# Mutating a nanobody against a NimC/NimA family protein

A glutamate sits on a strand of the target, a NimC/NimA family protein from Bacillota, where a tyrosine, an arginine and a tryptophan of the starting nanobody all meet it. Every structure and binding effect described here comes from computed models of the complex, not from measurement.

Target sequence: MSQIYNFIKECGTFFVLTFNNDFPAGRPFGAIMEYNNNLYISTSDTKSVYKQLAKHNKIQIVALKNGTRDWVRVSGIATECVDPTIMKRMLEECPVLTKHFSSADAPHYSLFQVEIVNSEFYS

Starting nanobody sequence: ELQLVESGGGLVQAGGSLTVSCAASGSISSFYGMGWSRQAPGKERELVAEIFYRGFIIYADTVKGRFTISRDNAKNTLYLQMNSLKPEDTAMYYCAARVWLRSGVGTKLYWGQGTQVTVSG

Numbering runs sequentially along each chain rather than by an antibody scheme, and the glutamate is target E80. The binder approaches this site with CDR2 and CDR3. Each variant is made from the running best, initially the starting design.

## 1. V105R

With V105R, the binder is predicted to bind the target far less tightly. V105, in CDR3, rests against target T79, C81 and Q113, whereas the arginine variant has no reliable binding pose. A long, charged side chain may fit poorly where a compact one sat.

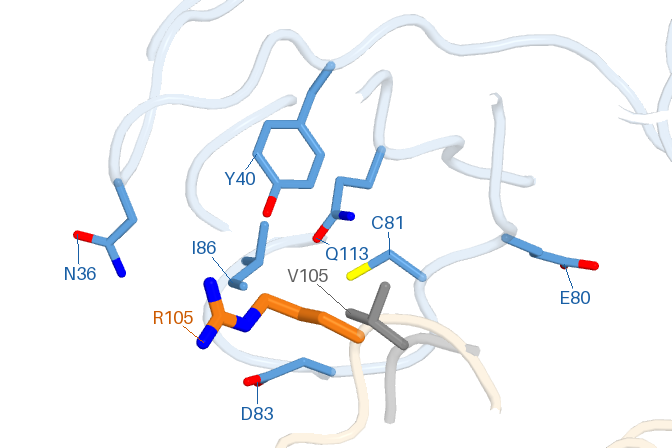
V105R near target E80, C81 and Q113, with the old side chain in gray, the new one in orange and target residues in blue. Here and below, any dashes link polar atoms that lie close in one sampled model; the text goes by what most predictions agree on, which may be fewer bonds.

## 2. Y53K

In the modelled complex, Y53K is a strongly affinity-reducing change. Y53, in CDR2, lies against target E80 and hydrogen bonds to it. Lysine looks like a natural partner for a glutamate, yet the binder's placement becomes uncertain, suggesting that opposite charge cannot replace the ring and its hydrogen bond.

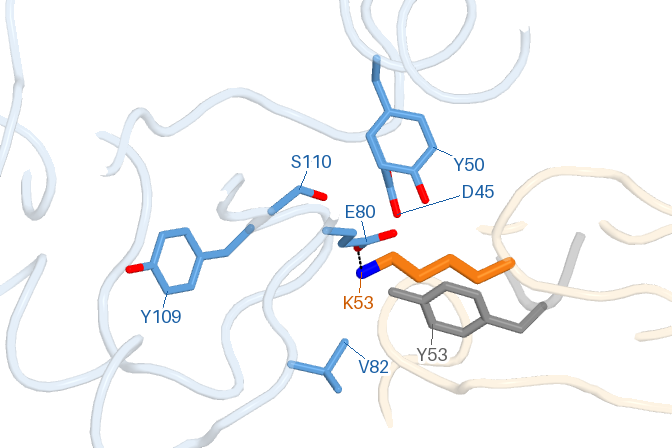
Y53K with target D45, Y50, E80 and V82.

## 3. F56E

Predicted binding after F56E is much weaker. The CDR2 phenylalanine lies across Y50, K51 and A54 on a target helix, and no convincing pose emerges with glutamate. Despite the positive charge of target K51, this patch probably needs a nonpolar face to cover it.

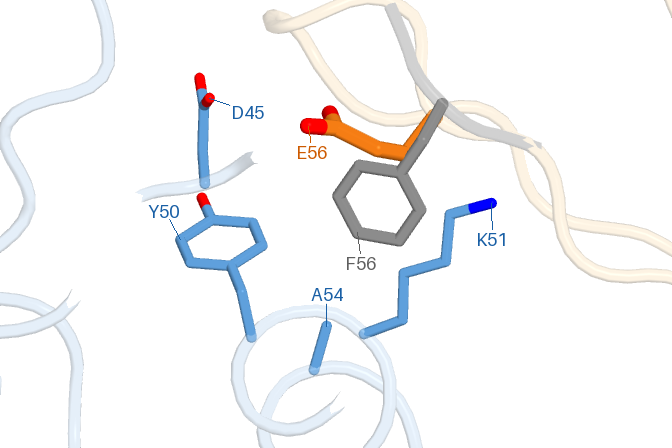
F56E laid onto the earlier design's pose, beside target Y50, K51 and A54.

## 4. F52W

The binder bearing F52W is expected to engage the target far less tightly than the running best does. F52, also in CDR2, sits against target A54. Tryptophan keeps the aromatic character but leaves the pose in doubt, perhaps because its larger ring system lacks room.

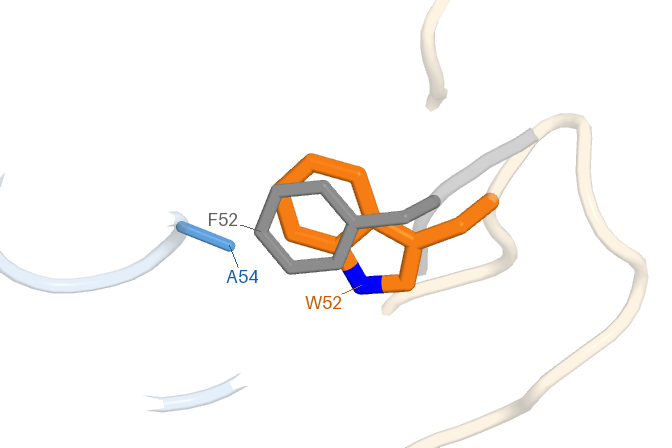
F52W beside target A54.

## 5. R98T

With R98T, the modelled binder holds the target much less tightly. R98, in CDR3, only grazes target A54, yet the threonine variant cannot be placed with confidence. So slight a contact does not explain the loss; the arginine may help shape the binding loops.

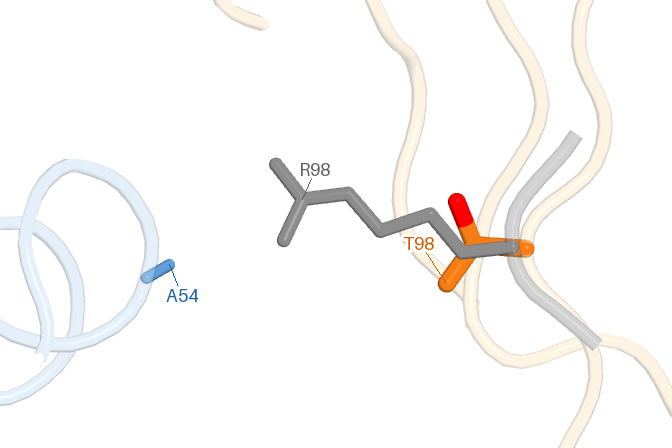
R98T beside target A54.

## 6. V105T

For the computed complex, V105T is roughly an affinity-neutral change. Threonine meets target T79, C81 and Q113 just as valine does. The two are similar in size and both branch at the beta carbon, so shape seems to matter more here than a modest change in polarity. The starting design remains the running best.

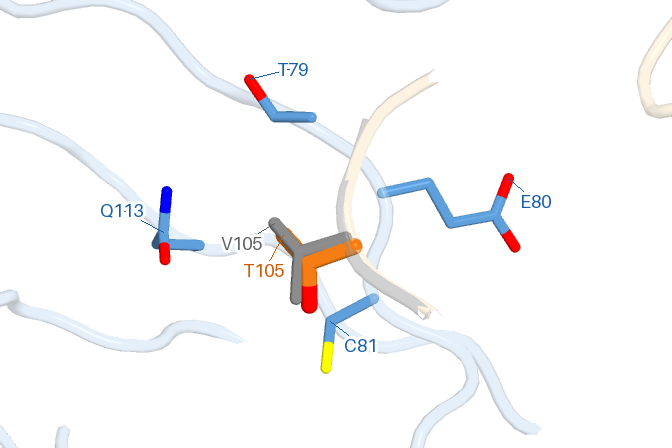
V105T with target T79, E80, C81 and Q113.

## 7. V105I

Binding after V105I is predicted to be stronger. Isoleucine touches the same target residues, T79, C81 and Q113. It keeps valine's branching and adds a carbon, which plausibly fills the space more completely. V105I is carried forward into the running best.

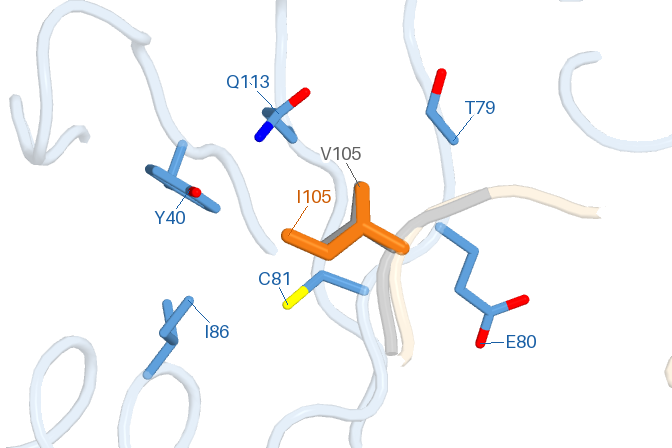
V105I with target Y40, T79, C81, I86 and Q113.

## 8. R54N

The binder bearing R54N is computed to engage the target much less tightly than the running best does. R54, in CDR2, forms salt bridges with target D45 and E80, hydrogen bonds to Y50 and the backbone of Y109, and lies against D45, Y50 and S110. The asparagine variant has no dependable pose. Short and neutral, asparagine presumably can neither span this network nor balance its acidic groups.

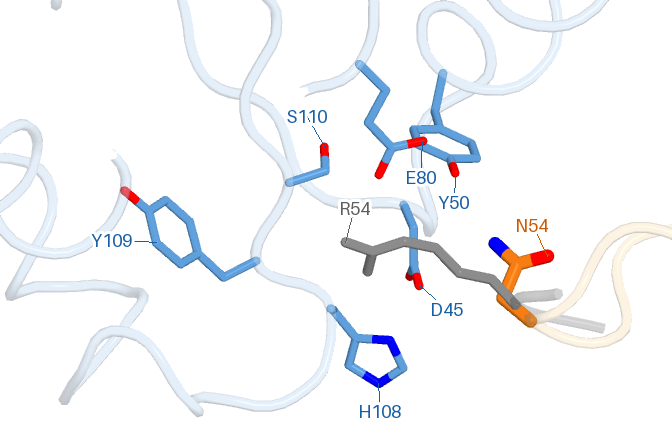
R54N laid onto the earlier design's pose, among target D45, Y50, E80, Y109 and S110.

## 9. R98F

With R98F, the binder is predicted to bind far less tightly. Arginine's faint touch on target A54 gives way to no consistent contact, and binder F56 loses its packing against target Y50. That second loss suggests that position 98 influences how CDR2 sits on the helix.

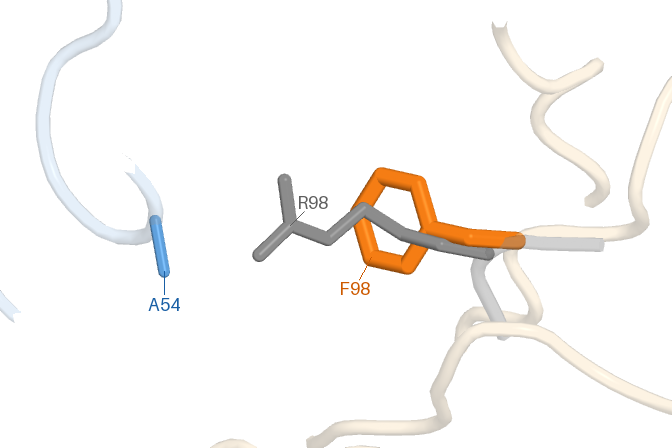
R98F beside target A54.

## 10. Y53R

In the predicted complex, Y53R reduces affinity sharply. Where tyrosine offers target E80 both packing and a hydrogen bond, arginine yields no trustworthy pose. Lysine fares the same, which supports the idea that this position needs tyrosine's shape more than a positive charge.

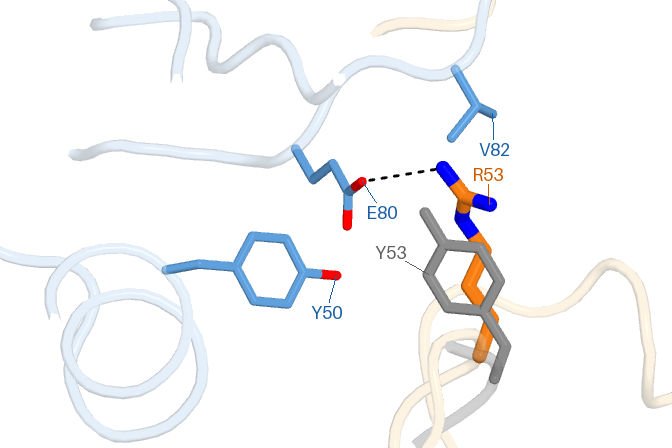
Y53R with target Y50, E80 and V82.

## 11. G106N

Computed binding after G106N is much weaker. G106, in CDR3, makes a backbone-to-backbone hydrogen bond with target E80, and with asparagine the arrangement of the complex is uncertain. Having no side chain, glycine may permit a close approach or a backbone shape that asparagine disturbs.

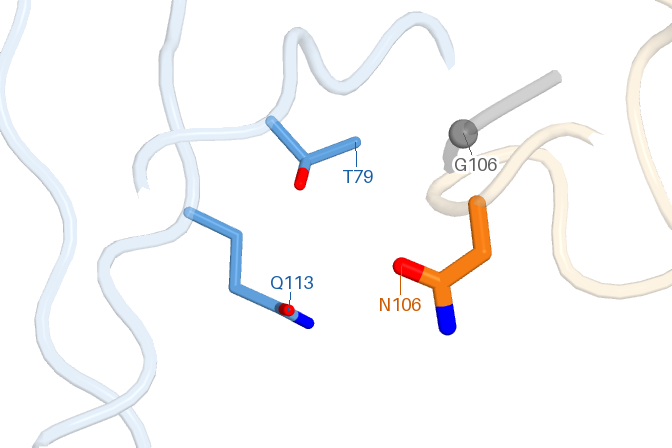
G106N near target T79 and Q113.

## 12. I105F

The binder bearing I105F is expected to hold the target far less tightly than the running best does. Isoleucine nestles against target T79, C81 and Q113, while phenylalanine gives no well-defined pose. Taken with the valine, threonine and arginine results, this points to a limited space suited to compact, beta-branched side chains.

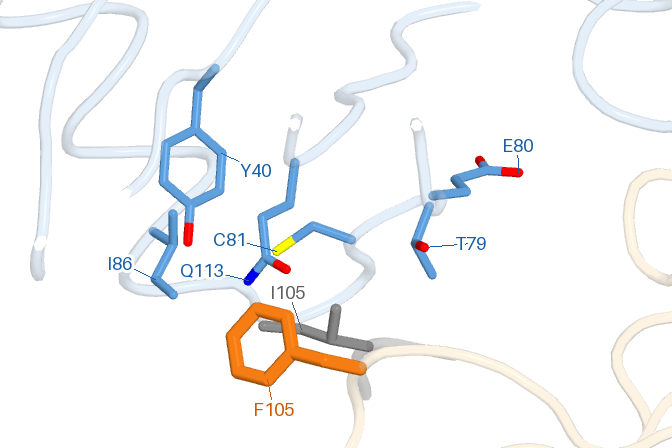
I105F with target Y40, T79, C81, I86 and Q113.

## 13. M34I

With M34I, the modelled binder binds the target more tightly. Neither methionine nor isoleucine at this CDR1 position keeps in contact with the target, so contacts do not explain the gain. This side chain usually points into a nanobody's core, where isoleucine might support the loops better. M34I joins V105I in the running best.

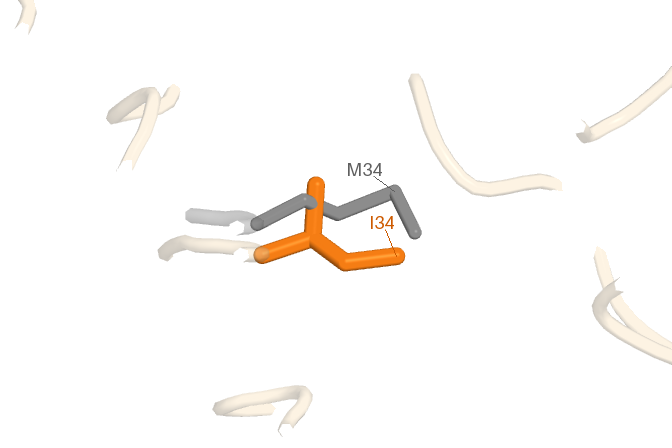
M34I, with no target residue close enough to be drawn.

## 14. G33S

For the computed complex, G33S is an affinity-enhancing change. This CDR1 position has no lasting target contact before or after, and binder R54 even loses its hydrogen bond to target Y50. The contacts again leave the gain unexplained, though serine may make the backbone less flexible. The running best becomes G33S/M34I/V105I.

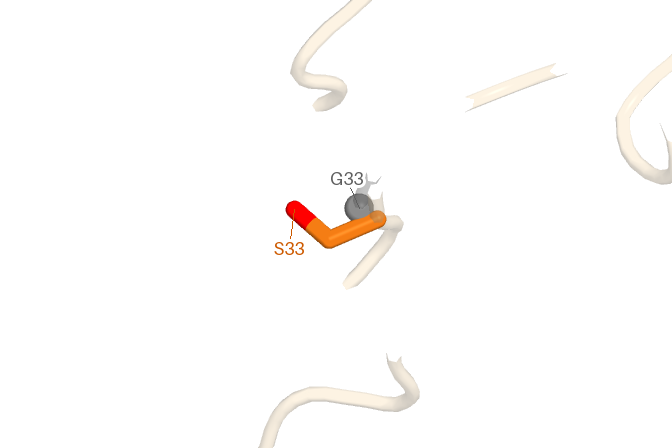
G33S, with no target residue near enough to appear.

## 15. G104D

Binding after G104D is predicted to be weaker. Aspartate keeps the CDR3 glycine's backbone-to-backbone hydrogen bond with target V82 and adds packing against V82 and D83. Extra contact need not help: placing a negative charge beside target D83, or giving up glycine's backbone freedom, may cost more than the packing returns. Glycine stays.

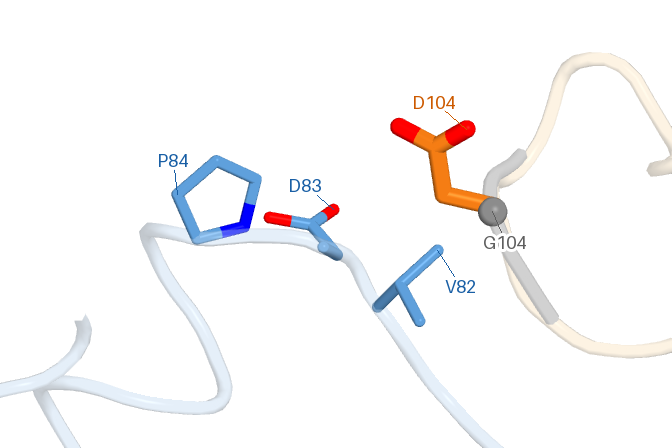
G104D with target V82, D83 and P84.

## 16. W100F

The binder bearing W100F is expected to engage the target about as tightly as the running best does. W100, in CDR3, leans on target E80 and V82. Phenylalanine keeps only the V82 contact, and binder G106 loses its backbone hydrogen bond to target E80. A smaller ring against V82 seems sufficient, and the result hints that G106N costs more than that hydrogen bond alone. W100F is not carried forward.

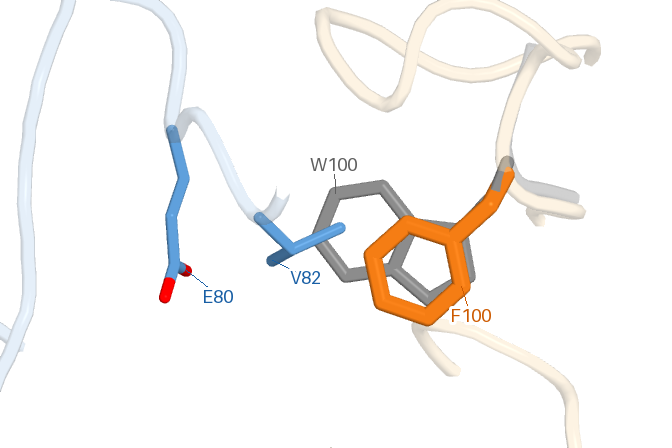
W100F with target E80 and V82.

## The final design and what the target wants

The overall best is G33S/M34I/V105I, predicted to bind far more tightly than the starting design, with a confidently modelled interface.

Final sequence: ELQLVESGGGLVQAGGSLTVSCAASGSISSFYSIGWSRQAPGKERELVAEIFYRGFIIYADTVKGRFTISRDNAKNTLYLQMNSLKPEDTAMYYCAARVWLRSGIGTKLYWGQGTQVTVSG

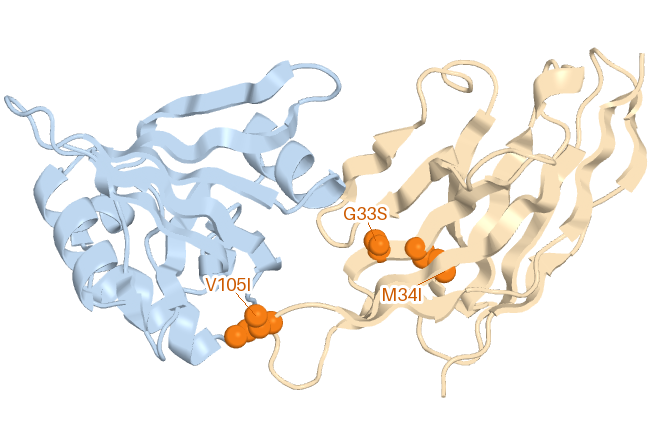
The whole final complex, with the target in pale blue, the binder in pale orange and the G33S/M34I/V105I side chains as orange spheres.

In CDR2, the predictions favor an arginine at 54 to bridge target D45 and E80, and a tyrosine at 53 to pack and hydrogen bond against E80. On the target helix they favor phenylalanines, with binder F52 against A54 and binder F56 against Y50 and K51. Binder I58 touches target K55 but is untested.

In CDR3, they favor an aromatic ring at 100 against target V82, and glycines at 104 and 106, whose backbones pair with target V82 and E80. Position 105 suits a compact, beta-branched side chain, with isoleucine the best of those tried. Arginine is preferred at 98, and in the final design it hydrogen bonds to the backbone of target A54. Away from the interface, the predictions favor S33 and I34 in CDR1.

They disfavor large side chains at 105, a bigger ring at 52, and new charges at 53, 56 or 104, even where an opposite charge on the target lies close by.